# Interface mutations in a minibinder against restriction endonuclease subunit S

The target was restriction endonuclease subunit S from Coriobacteriia.

Target sequence: MAQFTALSPNENWTEGRADSYYEIGIGKTPPRKEPEWFSDVKADNHVWLSIKDMGEAGTYSLDSSEYLTDAAVNGKNVRRVPAGSVLLSFKLTVGRVKIAGCNMTTNEAIACFASDDKRKLAYAYPYLRSFDYGKLGSTSSIATAVNSKTVKAMPFAMPDDLELSEFYLSTKPIYEQLLATAKESRFLAQLRDVLLPKLMSGEIDVSKVDLTQLNSHLA

Starting binder sequence: DKRRKRRLERKLAGAIIALAKASKEYRDNKDSLSKVTRRATRILIELLQNLVEELQEAIRLVEEEM

The two are predicted to dock like this:
């Protein structure tokens, strides 16, 4: 019997610290006493994601309830999160996982898993969602709060290069549809919440709406 | 927008079919699948479940505007 050939597949994976595979960092909250760092209006300001924002349904995060000004991001050393990075809440509410749908920022209760390798990013999202966070920050003999060092050191099982590539190719169209759908839902919600009330109140003149475009969409 | 709703419904149907195929493959073969293949298939199923749910939400929002 060829026992030699029956044992090969699972030994190709590696396990290490999460920060050996990803660039991991946390966000920041500028001083609340200085209002010039914050805005309630997106305009040219930066999305600033909170754990509460991460509690919204969906795979991707596209927006936040508060924003940071350019002055805050540049002047207070707030970490920039590239679009596609995977975000993990690790304070107060541990284990909320989202993908950054645009370039953004976060507060200090959220860790950003960044990589130049899109295959690793595609793998990080489901790995972090399935992880047992009860294994971090405490043992039966010692209770320890989860912190950034704990997140960086978390056990991370990485597929080999061939398996990672195959995984990425099979999931890429699904991720693309998830992002596109999230953007469309955001647009529809804005239409419902902003435009419709203004039309009903008369704040927006319906004669300025191009109904020809609407008919082409309905055909 | 009836056209937008129909487009989303076609995407939803495609996602449901893909989810059913992945789920059936997993159920039929899970005991014989390698550890790596089982994990990859479960990840695919989870992403497809997300897509189905998010498409359903988008359709609901379109229906609210109609």
């Amino acid at each position: 019997m060829a026992q030699f050939t029956a044992l090969s597949p699972n030994e190709n994976w590696t396990e290490g610290r999460a920060d050996s595979y990803y660039e991991i960092g946390i966000g920041k909250t500028p001083p609340r006493k200085e209002p010039e760092w914050f805005s309630d209006v997106k305009a040219d300001n930066h999305v600033w994601l909170s754990i509460k924002d991460m509690g919204e349904a969906g795979t991707y995060s596209l927006d936040s309830s508060e924003y940071l000004t350019d002055a805050a991001v540049n002047g207070k050393n707030v970490r920039r999160v590239p679009a596609g990075s995977v975000l993990l809440s690790f304070k107060l509410t541990v284990g909320r996982v989202k993908i950054a749908g645009c370039n953004m920022t976060t507060n200090e209760a959220i860790a950003c898993f960044a990589s130049d390798d899109k295959r690793k990013l595609a793998y990080a999202y489901p790995y972090l969602r399935s992880f047992d966070y009860g294994k971090l920050g405490s043992t039966s003999s010692i209770a320890t709060a989860v912190n950034s060092k704990t997140v960086k050191a978390m056990p991370f099982a990485m597929p080999d290069d061939l398996e990672l590539s195959e995984f990425y190719l099979s999931t890429k169209p699904i991720y693309e549809q998830l992002l596109a759908t999230a953007k469309e839902s955001r647009f529809l919600a804005q239409l419902r919440d902003v435009l419709l009330p203004k039309l009903m109140s008369g704040e927006i003149d319906v004669s300025k709406v191009d109904l020809t475009q609407l008919n082409s969409h309905l055909a | 927008d009836k056209r937008r709703k129909r487009r989303l419904e076609r995407k939803l149907a495609g996602a449901i079919i893909a989810l059913a195929k992945a789920s059936k493959e997993y159920r039929d073969n899970k005991d014989s699948l390698s550890k790596v293949t089982r994990r990859a298939t479960r990840i695919l199923i989870e992403l497809l479940q997300n897509l189905v749910e998010e498409l359903q939400e988008a359709i609901r929002l379109v229906e609210e505007e109609m």

All structures and binding effects were predicted rather than measured, and experiments might show otherwise.

## The binding face of helix 2

The first mutant combined Leu48Tyr and Leu51Phe in the binder's second helix. Both leucines had rested against target Ile174, and Leu51 had also reached Gln177 and Leu178. In this mutant, predicted recognition of the target was far poorer than in the starting design, which remained the current lead. The binder could not be placed reliably, so its new contacts were unknown. Two aromatic rings may have crowded a surface that suited leucine, although neither mutation was tested alone.

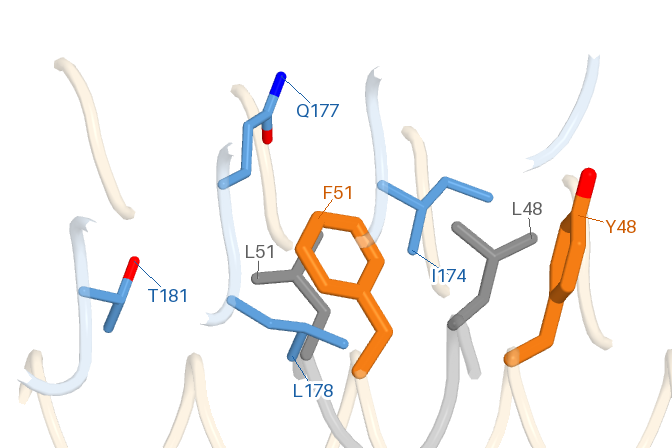
Leu48Tyr and Leu51Phe near target Ile174, Gln177, Leu178 and Thr181, with old side chains in gray, new ones in orange and target residues in blue. Only one of the repeated predictions is pictured each time, with dashes for its possible hydrogen bonds; the text goes by what most predictions agree on, which may be fewer bonds.

Val62Trp, near the end of the same helix, replaced a valine that touched target Leu188. Given this mutation, binding was expected to be greatly diminished. No dependable bound structure emerged, possibly because the bulky indole did not fit the space that valine had occupied.

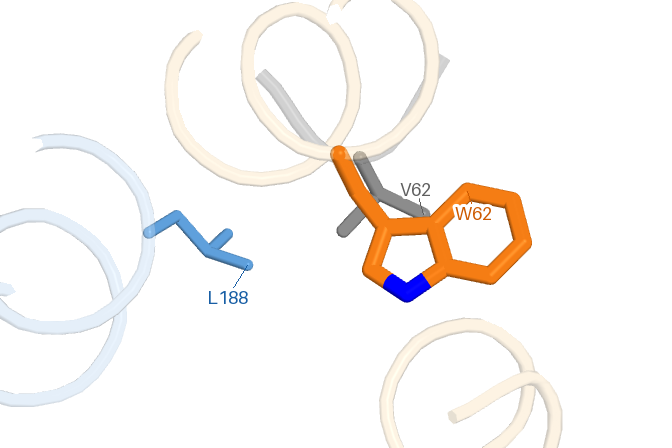
Val62Trp beside target Leu188.

Asn50Thr altered a mid-helix residue that formed a hydrogen bond with target Thr59. Once it was introduced, the modelled interaction weakened. The binder's placement was again uncertain. Threonine is branched at its beta carbon, close to the backbone, and that shape may have suited this helical site poorly.

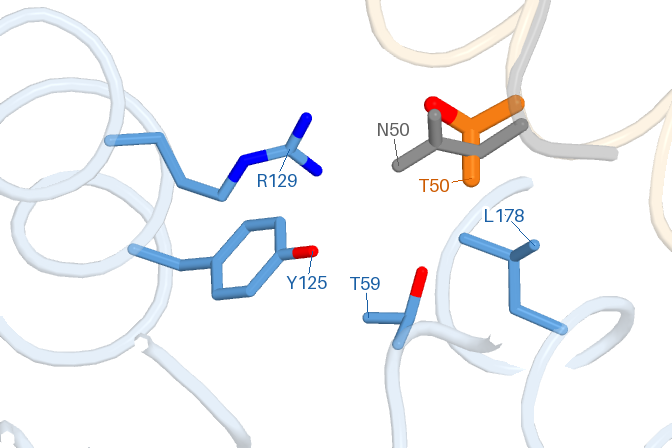
Asn50Thr with target Thr59, Tyr125, Arg129 and Leu178.

Ile43Ala shortened a side chain that lay against target Pro126 and Phe167. In the Ile43Ala mutant, predicted recognition was greatly improved over the starting design, and it became the current lead. Alanine kept both contacts, while binder Glu46 gained close packing against its salt-bridge partner, target Arg129. Exchanging a beta-branched residue for one that favors helices probably let this stretch settle more comfortably onto the target.

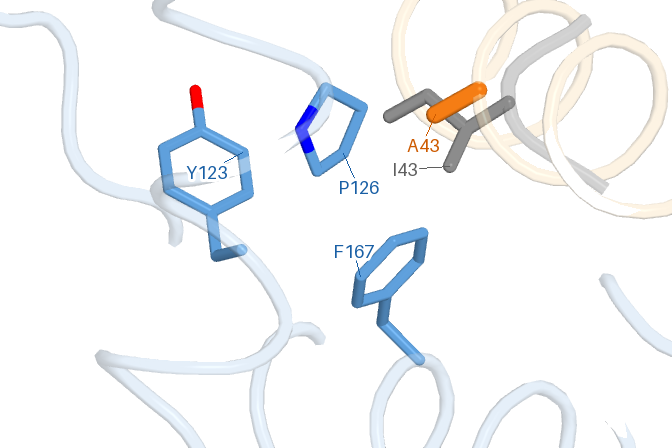
Ile43Ala with target Tyr123, Pro126 and Phe167.

## Charged and nonpolar contacts along both helices

Arg4Tyr changed a residue in the binder's first helix that touched target Glu184 and Leu188 and formed a salt bridge with the glutamate. Given Arg4Tyr, the model expected diminished binding relative to the current lead, so arginine was retained. Tyrosine still touched Glu184 and donated a hydrogen bond to it, but the salt bridge and the Leu188 contact were gone. Binder Glu65 also lost contact with target Leu191. A neutral hydroxyl was probably a poorer partner for the carboxylate than a positive charge.

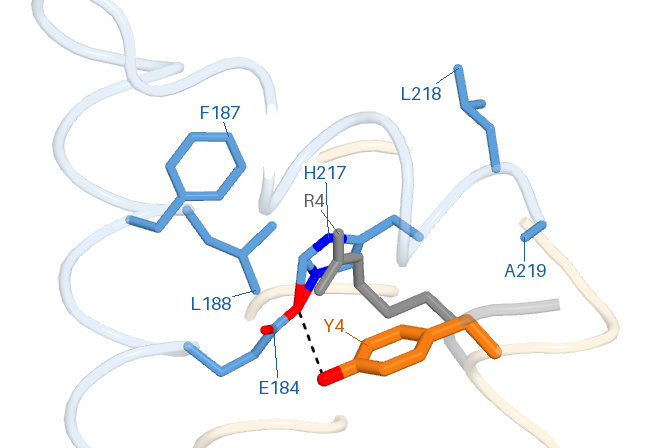
Arg4Tyr with target Glu184, Phe187, Leu188 and Leu218.

Leu55Lys placed a charge in helix 2 where leucine had met target Thr181. Once lysine was introduced, the predicted interaction weakened sharply, and the mutation was dropped. The complex was too uncertain for contacts to be assigned. A plausible cause was the cost of drawing a charged amine out of water at a site that had held a nonpolar side chain.

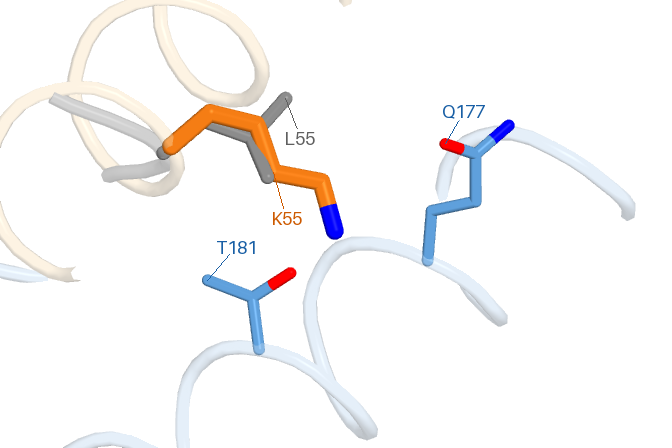
Leu55Lys, overlaid on the earlier design's pose, with target Gln177 and Thr181.

Ala40Leu enlarged a residue early in helix 2 whose only partner had been target Phe4. In this mutant, computed recognition improved over the current lead, and Leu40 was carried forward alongside Ala43. Leucine exchanged the Phe4 contact for contacts with target Tyr123, Pro159, Glu163 and Phe167, while binder Leu44 ceased to touch target Ile174. The longer side chain appeared to fill a largely nonpolar recess that alanine could not reach.

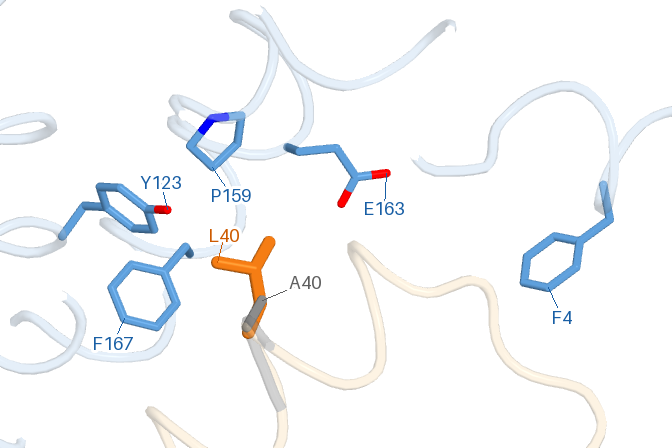
Ala40Leu with target Phe4, Tyr123, Pro159, Glu163 and Phe167.

The next mutant paired Asp1Met with Glu46Met. Asp1, at the binder's N-terminus, had made no consistent contact, whereas Glu46 in helix 2 had lain against target Arg129 and formed a salt bridge with it. Given both mutations, binding was expected to improve, and this mutant became the current lead. Binder Met1 reached target Leu188 and Leu218, and Met46 lay across target Pro126 and Arg129. Binder Glu65 shifted its packing from target Leu191 to Arg192. The added nonpolar contacts may have outweighed the lost salt bridge, but the contributions of the two methionines could not be separated.

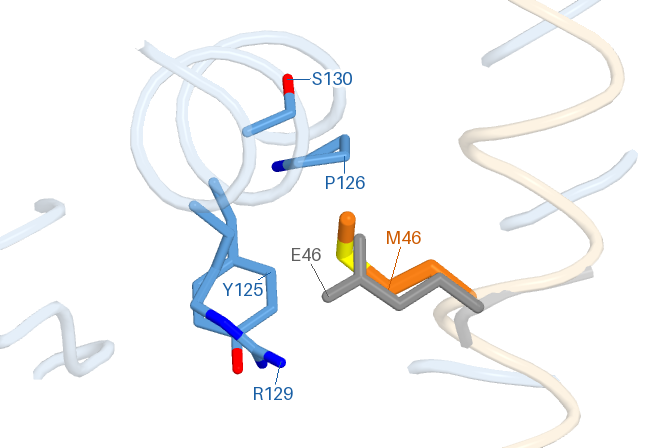
Glu46Met with target Tyr125, Pro126, Arg129 and Ser130.

Glu54Tyr and Ala58Thr were made together, one turn apart on helix 2. Glu54 had touched target Gly58 and Leu178 and formed hydrogen bonds with both the backbone and the side chain of Thr59. Binder Ala58 had only grazed target Thr181, Ser185 and Leu188. Once the pair was introduced, the computed interaction weakened, and neither mutation was kept. Tyr54 touched target Gly58, Thr181, Ala182 and Ser185, and binder Thr58 met Thr181 and Ser185. Elsewhere, binder Leu40 gained target Phe4, and binder Met1 lost target Leu218. The new packing may not have repaid the loss of the Thr59 hydrogen bonds, although a beta-branched threonine in the helix could also have contributed.

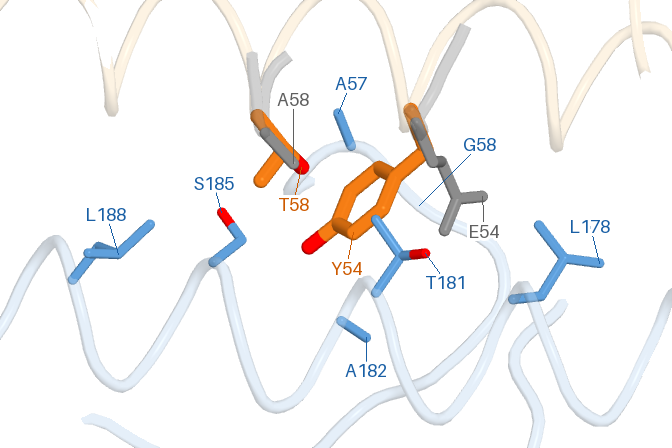
Glu54Tyr and Ala58Thr with target Gly58, Leu178, Thr181, Ala182 and Ser185.

## The ends and middle of helix 2

Val36Thr introduced a hydroxyl near the start of helix 2, where valine had touched target Asn12, Trp13 and Glu163. In the Val36Thr mutant, predicted recognition was about equal to that of the current lead, which stayed in place. Threonine kept the Trp13 and Glu163 contacts but not the one with Asn12. Its close resemblance to valine in shape probably preserved the useful packing.

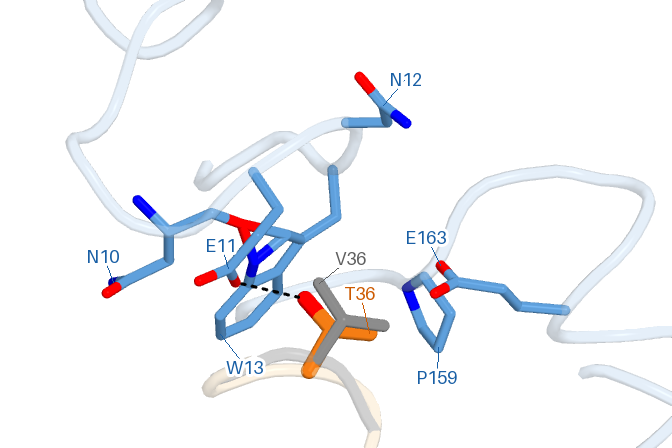
Val36Thr with target Asn12, Trp13, Pro159 and Glu163.

Ala43Phe was combined with Leu61His. Ala43 had sat against target Pro126 and Phe167, and Leu61 against target Ser185 and Leu188. Given these mutations, the model expected essentially unaltered binding, and they were not adopted. Phe43 kept alanine's partners and added target Tyr123 and Tyr127, His61 kept both of leucine's, and binder Met1 lost target Leu218. Opposing effects could have cancelled out. Still, the accommodation of phenylalanine suggested that isoleucine's drawback at position 43 had been its branching rather than its size.

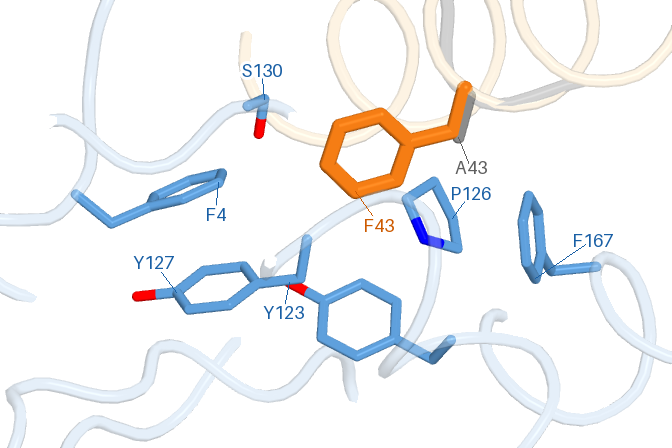
Ala43Phe with target Tyr123, Pro126, Tyr127 and Phe167.

Lys35Ser shortened a binder side chain that had rested on target Glu11. Once serine was introduced, the modelled interaction persisted almost unaltered, and the current lead was retained. Serine only brushed target Leu7. Lysine had formed no salt bridge with Glu11 despite their opposite charges, which may explain why that contact was dispensable. Binder Met1 again lost target Leu218, for no evident local reason.

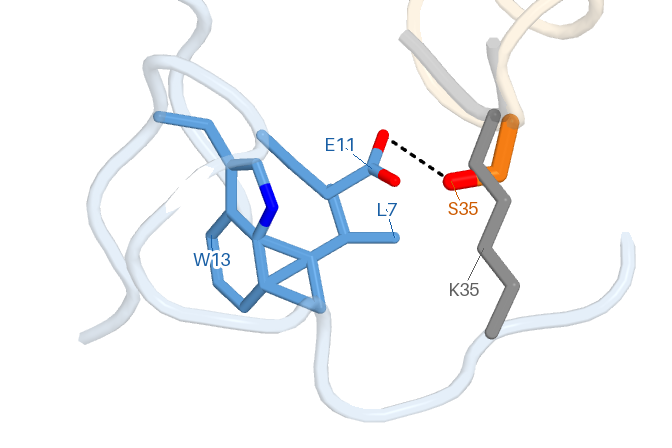
Lys35Ser with target Leu7, Glu11 and Trp13.

Asn50Leu replaced an amide that, in the current lead, formed hydrogen bonds with target Thr59 and Tyr125. In this mutant, computed recognition roughly matched that of the current lead, and asparagine was kept. Leucine made neither hydrogen bond but lay against Tyr125. Those bonds therefore seemed replaceable by nonpolar contact from a residue well suited to helices. Threonine may have offered no such compensation, although it had been tested in a different sequence background.

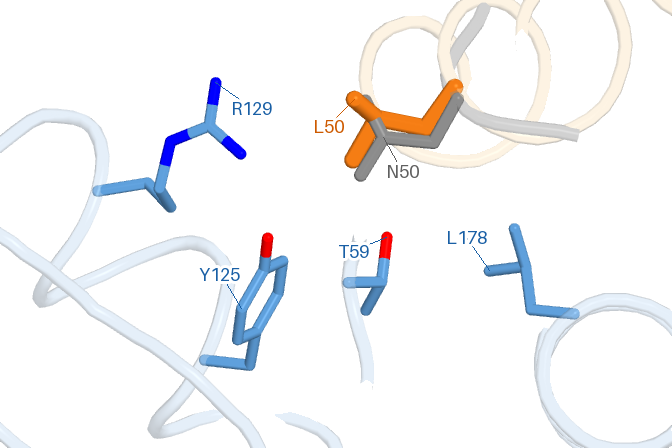
Asn50Leu with target Thr59, Tyr125, Arg129 and Leu178.

Arg39Gln removed the charge from a binder residue that lay against target Trp13 and Tyr127. Given Arg39Gln, binding was expected to be about the same, and the mutation was not carried forward. Glutamine touched target Phe4 and Trp13 and formed a hydrogen bond with Tyr123. This aromatic patch apparently accepted either long polar side chain, with no need for a positive charge.

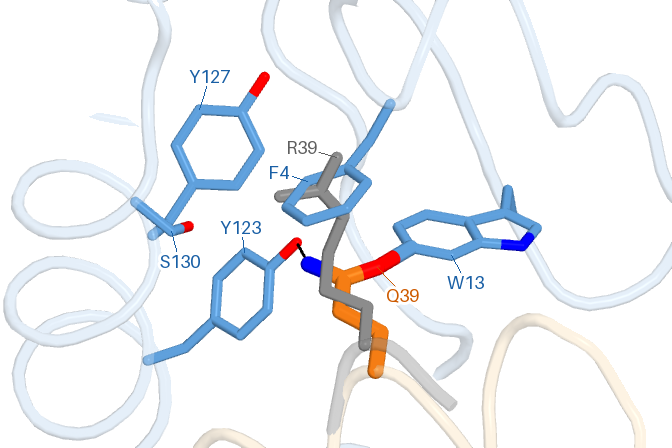
Arg39Gln with target Phe4, Trp13, Tyr123 and Tyr127.

Leu61Phe put an aromatic ring where the binder's leucine had met target Ser185 and Leu188. Once it was introduced, the predicted interaction remained much as before, and leucine stayed. Phenylalanine kept both contacts and added target Ala189. As the histidine mutant had also suggested, this site seemed to have room for a ring without gaining much from one.

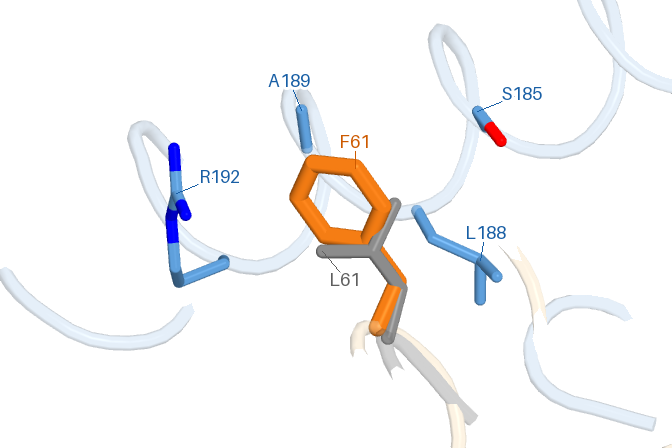
Leu61Phe with target Ser185, Leu188, Ala189 and Arg192.

## The interface as a whole

The best design overall carried Asp1Met, Ala40Leu, Ile43Ala and Glu46Met. Its interface was modelled with confidence, and it was predicted to bind far better than the starting design.

Final binder sequence: MKRRKRRLERKLAGAIIALAKASKEYRDNKDSLSKVTRRLTRALIMLLQNLVEELQEAIRLVEEEM

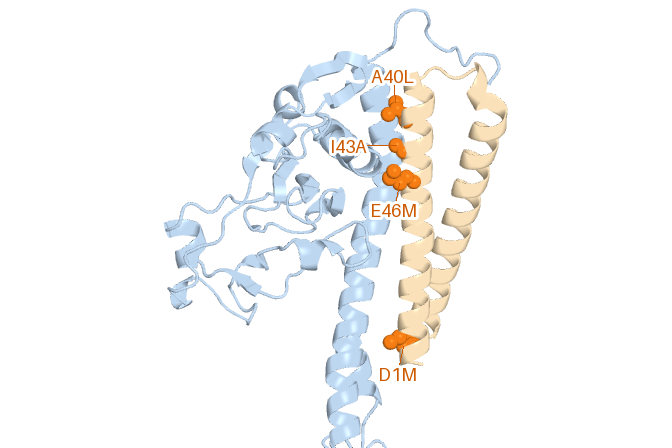
The final complex, with the target in pale blue, the binder in pale orange and the side chains that differ from the start as orange spheres.

The predictions favored a long, mostly nonpolar face on helix 2, running along the target from Phe167 to Leu188. The clearest gains came from alanine in place of isoleucine at binder position 43 and from a leucine at position 40 that reached target Tyr123, Pro159 and Phe167. Methionines at binder positions 1 and 46 were favored as a pair. Further along the helix, the preferred side chains were the aliphatic Leu48, Leu51, Leu55 and Val62.

Among the polar contacts, the predictions favored binder Arg4 opposite target Glu184 and, less certainly, binder Glu54 hydrogen-bonded to target Thr59. Binder positions 35, 36, 39 and 61 tolerated the replacements tried, and position 50 accepted either asparagine or leucine. The changes to avoid, by these predictions, were paired aromatic rings at positions 48 and 51, tryptophan at 62, lysine at 55, tyrosine at 4, tyrosine at 54 together with threonine at 58, and the beta-branched residues tested at 43 and 50.